Designing a minibinder against a bacterial acetyltransferase

The starting design is a 63-residue minibinder that rests two helices and a tail against an acetyltransferase from Rhodospirillales bacterium TMPK1. Its structures and binding outcomes, and those of every variant, are computed, with nothing measured experimentally.

Target sequence: MGHVGVALAKAPRMRKKSAGRTTREAPMVIREARSDDARSLAELVTQLEHPATPAEIQQRLAVLPLGSVLVAETDTEIVGCLTLHVTPVLHRAGPVGRITMLIVREDMRGQGIGQALVEAAKQRFKLRGCVLAEVTSNLRLKPAHAFYERLGFRKTSWRFGKQLDA

Starting binder: MPYDIDLSLLTDEQARHLQEELVEAAEVLRRAARRGSRRAAEALERVIEQYEKLQREVGIPAQ

Predicted starting complex, target first:
């Protein structure tokens, strides 16, 4: 209960200098998900109120196309995840890339993780020759709209969903 | 395959640079493949595979 933010308050100038002097900040890398990420991914998707076991996530990873699940990793922890697909379409000169999920661990938001994941997705779309990038956004999250607009996306359409029986 | 590069030896800057080169190569090869070059289409597949290997084995450092 006694989490004191004072240690992070306007730190002395010497603290800032020592942090940039010899200490290497933990790097963040964006990579493809692997089967041994399943536990961390299950925790992330549970954050979206879609609970899944690690075994279920591992099964889903095994059938998804290679490169369709990207993770952000720092200090050997998975701190975010993005899923995507690339789809050829009849009416355009090249395929469409679509971001289908973007999750950042709640305690790590505001640190550029979502932007890094989206930038990695855009590079993969460019690699695959996509002529358009689209994203699904949660309608309840107004900050998500501002986030994607800063990254160059525009709101262009409505989405309609219908639950189908199994 | 005798052309398998040990990507673990790359620095962060080298990994980032290689990623950029692979994407640029894919753009060039795609244009040639669209003009009918079968060899460019085959090379494009290999470039995509190398990019995916880099991202899988090393990751791409975020800025």
């Amino acid at each position: 209960m006694g989490h004191v933010g004072v240690a992070l308050a306007k730190a002395p100038r010497m603290r800032k200098k020592s942090a940039g002097r010899t200490t290497r900040e933990a790097p963040m890398v964006i990579r493809e998900a692997r089967s041994d990420d399943a536990r961390s991914l299950a925790e992330l998707v549970t954050q979206l109120e879609h609970p899944a076991t690690p075994a279920e996530i591992q099964q889903r990873l095994a059938v998804l196309p290679l490169g369709s699940v990207l993770v952000a990793e720092t200090d050997t922890e998975i701190v975010g995840c993005l899923t995507l697909h690339v789809t050829p379409v009849l009416h355009r000169a090249g395929p469409v890339g679509r971001i289908t999920m973007l999750i950042v661990r709640e305690d790590m938001r505001g640190q550029g993780i979502g932007q890094a994941l989206v930038e990695a997705a855009k590079q993969r779309f460019k690699l695959r020759g996509c002529v358009l990038a689209e994203v699904t956004s949660n309608l309840r999250l107004k900050p998500a709209h501002a986030f994607y607009e800063r990254l160059g996306f525009r709101k262009t359409s409505w989405r309609f969903g219908k639950q189908l029986d199994a | 395959m005798p052309y398998d590069i040990d990507l673990s030896l790359l620095t962060d800057e080298q990994a980032r640079h290689l990623q950029e080169e692979l994407v640029e190569a894919a753009e060039v090869l795609r244009r040639a493949a669209r003009r009918g070059s079968r060899r460019a289409a085959e090379a494009l597949e290999r470039v995509i595979e190398q990019y995916e290997k880099l991202q899988r084995e090393v990751g791409i450092p975020a800025q």

Binder Val23 and Arg30 in the first helix, with Ile48 and Tyr51 in the second, gather around target Leu127. Binder Glu52 forms salt bridges with target Arg124 and Arg128, while Gln55 and Arg56 reach a target strand. In the tail, Ile60 and Ala62 make backbone hydrogen bonds to target Ile30 and Met28. Each step alters the baseline, the best design so far, and substitutions always refer to the binder.

What happens with Q55L and R56K in the second helix? Binding is predicted to be much weaker. Gln55 lies against target Arg31 and hydrogen-bonds to Arg124, while Arg56 pairs with target Glu32. Leucine is nonpolar, and lysine keeps the charge with a different shape. No reliable pose emerges, so new contacts cannot be read, and neither substitution can be singled out.

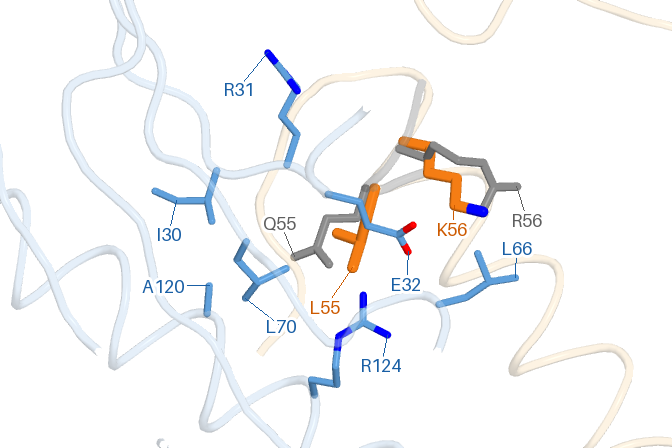
Q55L and R56K laid onto the earlier pose near target Arg31, Glu32 and Arg124, with old side chains gray, new ones orange and target residues blue. Throughout, dashed lines are the polar contacts of just the one model drawn; some don't hold up in repeat predictions, and the text doesn't count them.

How does Q55L fare alongside V23Q in the first helix? The pair is predicted to be very harmful. Val23 packs against target Lys126 and Leu127, a greasy contact that polar glutamine may suit poorly. However, the pose is uncertain and Q55L could be responsible.

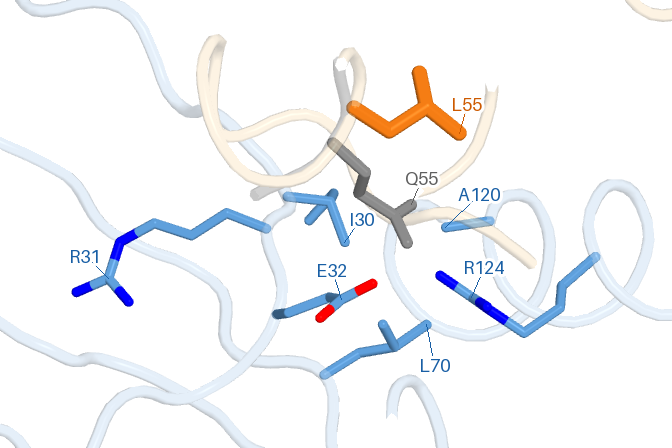
Q55L overlaid on the earlier pose near target Ile30, Arg31 and Arg124.

What about D4E, I48A and Q55L? This variant is predicted to bind far more weakly, with no dependable placement. Binder Asp4 has no steady target contact, but Ile48 rests on target Leu127 and Arg128. Alanine would remove much of that packing, although its effect cannot be separated from the others.

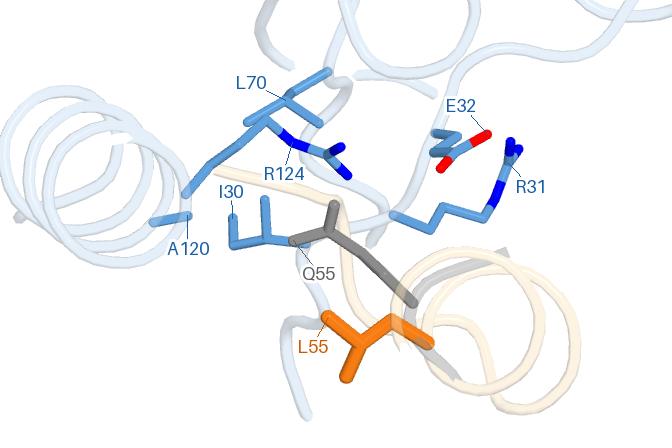
Q55L set onto the earlier pose beside target Arg31, Glu32 and Arg124.

What follows from E27Q in the first helix and A62D in the tail? The step is predicted to be harmful. Binder position 27 only grazes target Lys126 either way. Asp62 keeps its contacts with target Met28, adds packing on Arg13 and Ala116, and forms a salt bridge with Arg13. These gains do not explain the result, though placing a charge beside nonpolar residues may carry a cost.

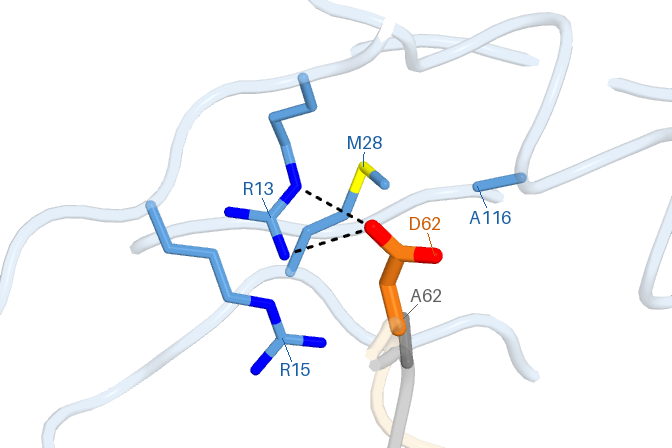
A62D with target Arg13, Arg15, Met28 and Ala116.

How do L22Y, R34Q and R56V affect binding? Much weaker binding is predicted, and the pose becomes unreliable. Leu22 and Arg34, in the binder's first helix, only brush the target. Valine at 56 cannot form the salt bridge to target Glu32 and favors helices less than arginine does, so either effect could contribute.

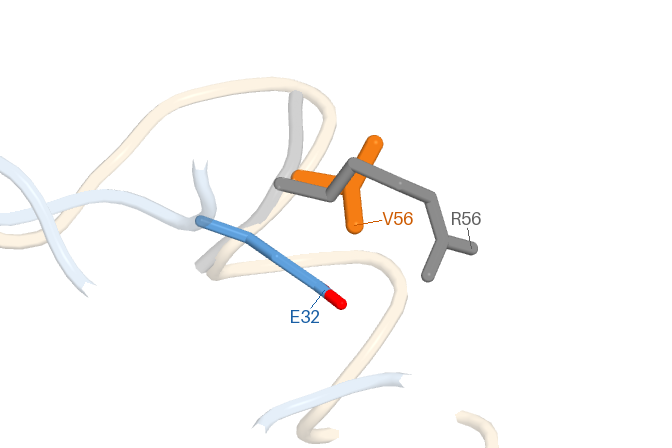
R56V and target Glu32.

What if E52Q accompanies R56K? The combination is predicted to be strongly harmful, leaving the binder's placement uncertain. Glutamine resembles glutamate in size but lacks the charge that pairs with target Arg124 and Arg128. That loss is a plausible cause, although the partner of target Glu32 changes too.

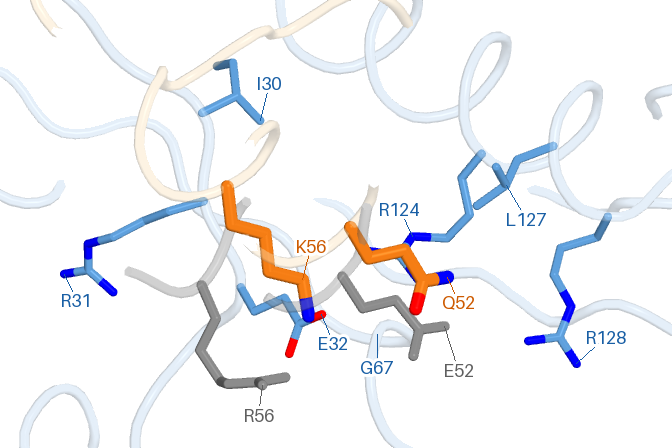
E52Q and R56K laid onto the earlier pose near target Glu32, Arg124 and Arg128.

What do A15L and E42R do, one in each helix? They are predicted to be helpful, and both enter the baseline. Neither position touches the target steadily before or after, so contacts offer no explanation. An effect on the binder's own packing or charge balance is possible.

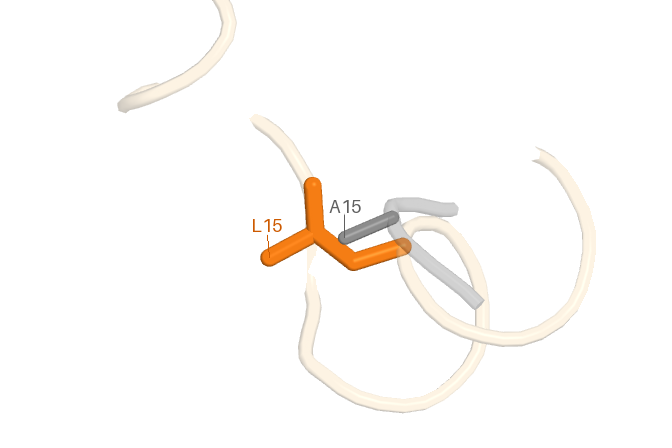
A15L, with no target residue near enough to draw.

How does the tail respond to I60L and A62V? The variant is predicted to bind more weakly. Leu60 retains the backbone hydrogen bond to target Ile30. Val62 extends its packing from target Met28 to Ile30 and Ala116, but loses the backbone bond to Met28. The pose shifts, with binder Glu27 gaining a salt bridge to target Lys126 and binder Arg30 leaving target Arg128. The disturbed tail pairing may outweigh the gains.

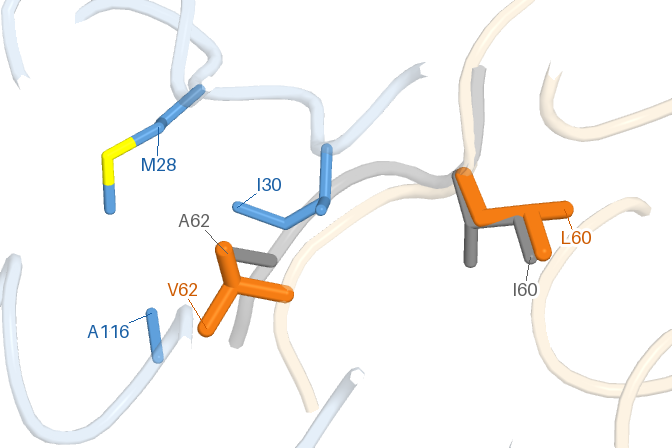
I60L and A62V with target Met28, Ile30 and Ala116.

What comes of Q55L with G59S? A large loss of binding is predicted, without a trustworthy pose. In this baseline Gln55 also makes a backbone hydrogen bond to target Glu32. Binder Gly59 sits in the tail, skimming target Val29, Ile30 and Arg31, and serine might restrict a backbone turn that glycine allows.

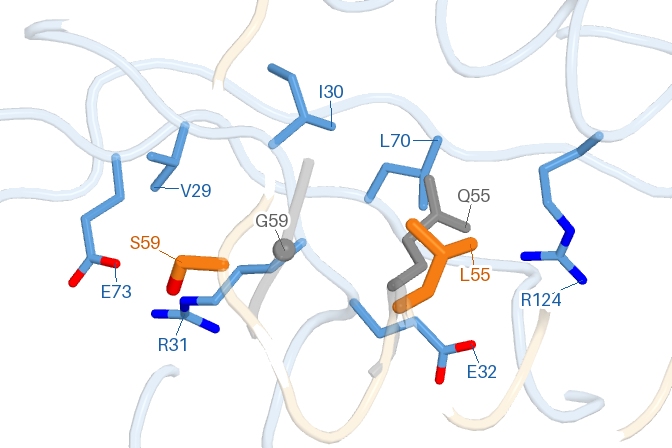
Q55L and G59S near target Val29, Ile30, Arg31 and Arg124.

And Q55L with D12P in the first helix? These are predicted to be very harmful, again with no settled pose. Binder Asp12 hardly reaches target Pro27, though proline could alter the helix. Leucine at 55 has now fared badly with five different sets of companions, which strongly suggests it is a liability, although it is never tested alone.

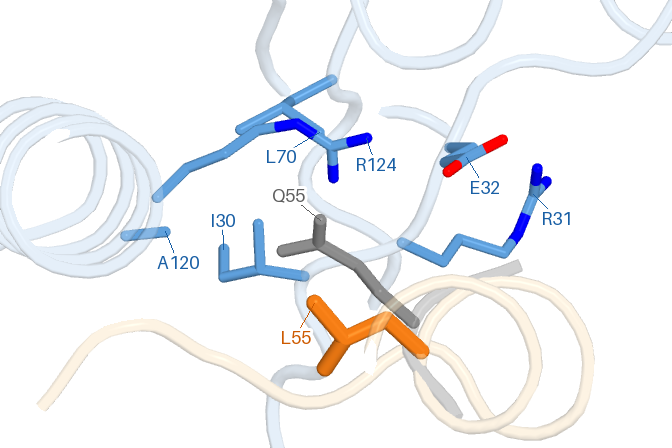
Q55L superimposed on the earlier pose near target Arg31, Leu70 and Arg124.

What is the effect of R34A and E52K? The design is predicted to bind much more weakly, and its placement is unresolved. Binder Arg34 has only a glancing contact with target Ala93. Lysine at 52, however, would put a positive charge beside target Arg124 and Arg128, making repulsion the likelier explanation.

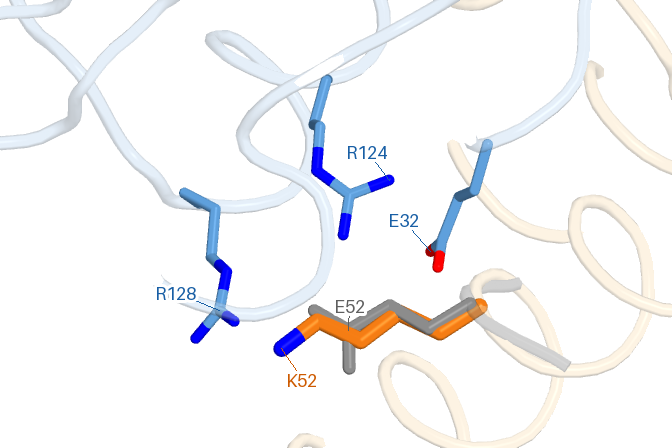
E52K laid onto the earlier pose with target Glu32, Arg124 and Arg128.

How do L22A, V23Y and I48V work together? They are predicted to be severely harmful. All three binder positions border target Leu127, Leu22 only lightly. Shrinking two side chains while enlarging the third may spoil the fit around it, but no reliable pose is available to check.

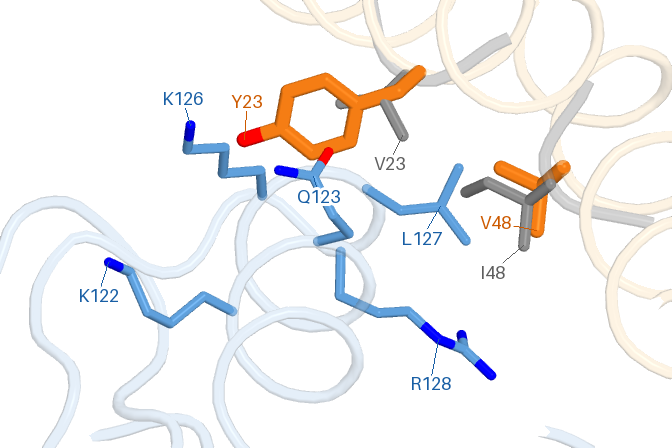
V23Y and I48V overlaid on the earlier pose near target Lys126, Leu127 and Arg128.

What happens with Q19N in the first helix and Q55Y in the second? This variant is predicted to bind more tightly and becomes the baseline. The shorter Asn19 largely withdraws from target Gln123. Tyr55 gives up the hydrogen bond to target Arg124, keeps its contacts with Arg31 and Glu32, and adds packing on Ile30. As the pose shifts, binder Ala26 meets target Leu127, binder Tyr51 packs on target Arg124 and bonds to its backbone, and binder Arg56 stops packing on target Glu32.

The flat ring may cover the target strand better than leucine can, though credit is shared with Q19N. Since tyrosine also forgoes the Arg124 bond, that loss alone seems insufficient to explain the leucine results.

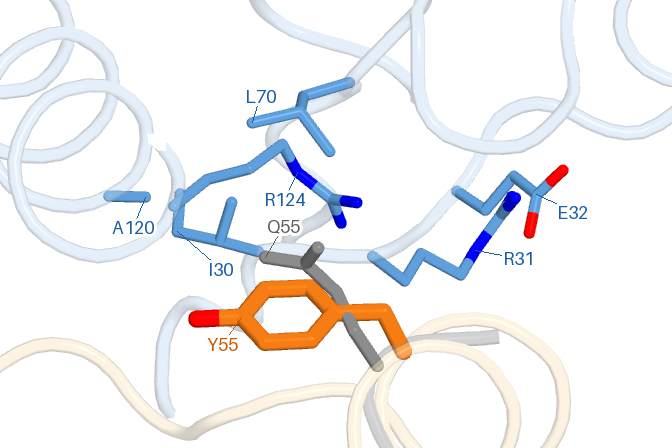
Q55Y with target Ile30, Arg31, Glu32 and Arg124.

What do Y51F, E52D and A62V bring? The set is predicted to be helpful, and all three are carried forward. Phe51 loses the hydrogen bond to target Arg124 but packs on Gln123, Arg124 and Leu127. Asp52 keeps the Arg124 salt bridge without sitting close to target Glu32 as Glu52 does, which may ease repulsion. Binder Val23 trades target Leu127 for Gln123.

Val62 packs on target Met28, Ile30 and Ala116, this time preserving the backbone bond to Met28. Its companions and baseline both differ from its earlier appearance, so its own contribution remains uncertain.

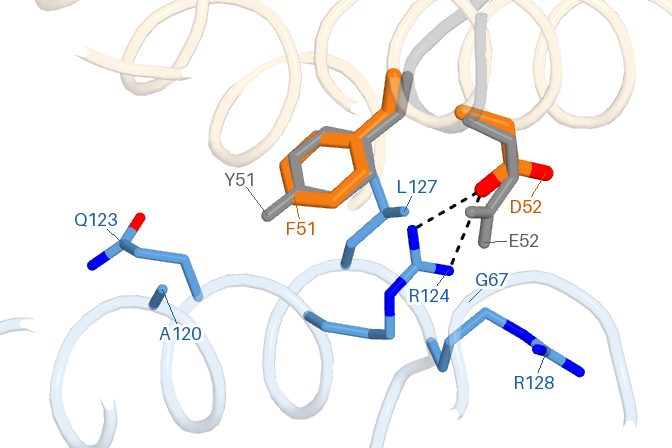
Y51F and E52D near target Gln123, Arg124, Leu127 and Arg128.

How does the binder take L22M, F51Q and G59L? Binding is predicted to be far weaker, with no credible pose. Glutamine removes the ring lying on target Gln123, Arg124 and Leu127, and leucine at 59 could crowd the tail against the target strand. Position 22 is peripheral, but none of the three is isolated.

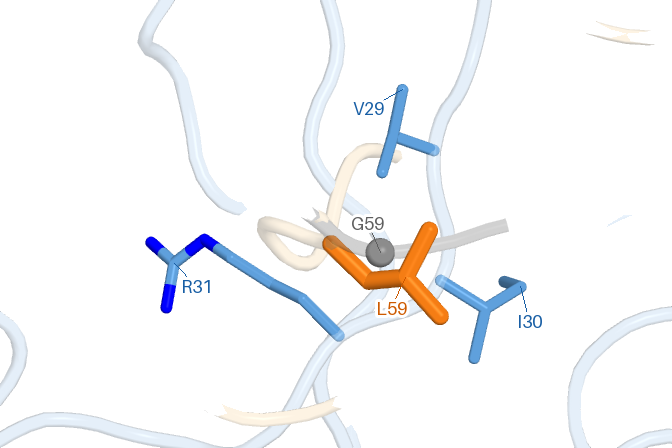
G59L laid onto the earlier pose beside target Val29, Ile30 and Arg31.

What results from V23M in the first helix and P61I in the tail? The pair is predicted to be very harmful. Met23 adds target Leu127 to its contacts with Gln123 and Lys126. Whereas Pro61 grazes target Met28 and Val29, Ile61 bonds to the backbone of target Ala7 and packs on Ala9. The pose moves, giving binder Arg30, Asp52 and Tyr55 new contacts with target Lys126, Arg128 and Leu70, respectively. Binder Ala26 loses target Leu127, and binder Arg30 loses target Arg128. The added contacts may therefore reflect a less favorable seating.

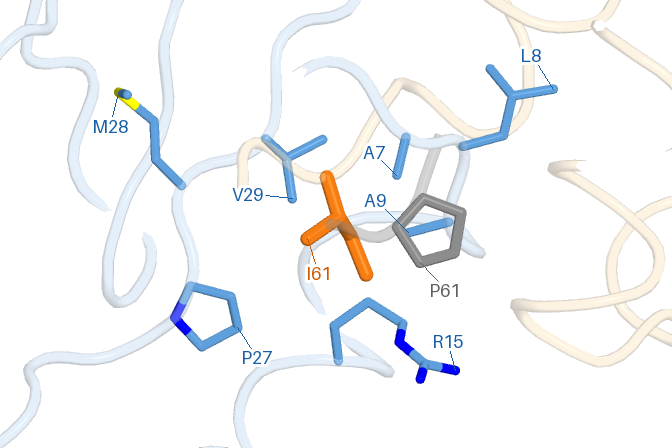
P61I near target Ala7, Ala9, Met28 and Val29, with the old binder laid onto the new pose.

The best design carries A15L, Q19N, E42R, Y51F, E52D, Q55Y and A62V. It is predicted to bind much more tightly than the start, with a confidently modelled interface.

Final binder: MPYDIDLSLLTDEQLRHLNEELVEAAEVLRRAARRGSRRAARALERVIEQFDKLYREVGIPVQ

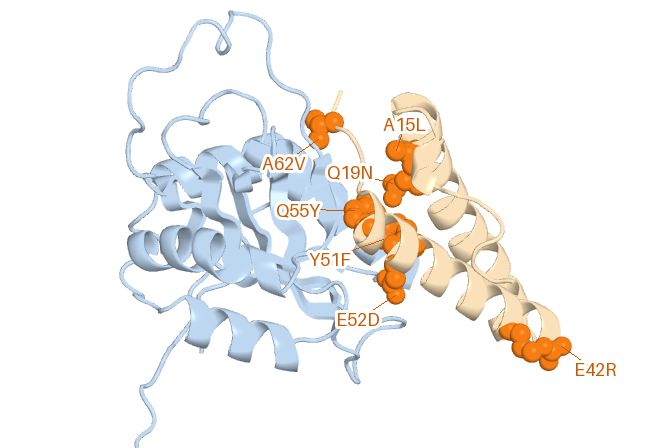
The final complex, with the target pale blue, the binder pale orange and side chains that differ from the start as orange spheres.

Against this target, the predictions favor nonpolar packing around the helix bearing Gln123 to Arg128: compact binder Val23 and Ala26, branched Ile48 and an aromatic ring at 51, with Arg30 bonding to the backbone of target Leu127. They favor an acid at binder position 52 facing target Arg124, and tyrosine at 55 over target Ile30 and Arg31. In the tail, they favor Ile60 and a small nonpolar residue at 62, with backbone bonds to target Ile30 and Met28 intact.

Although every substitution is tested in combination, the predictions argue against leucine at binder position 55, a neutral or positive residue at 52, glutamine at 51, larger side chains at 23, smaller ones at 48, and replacing Arg56, Gly59 or Pro61.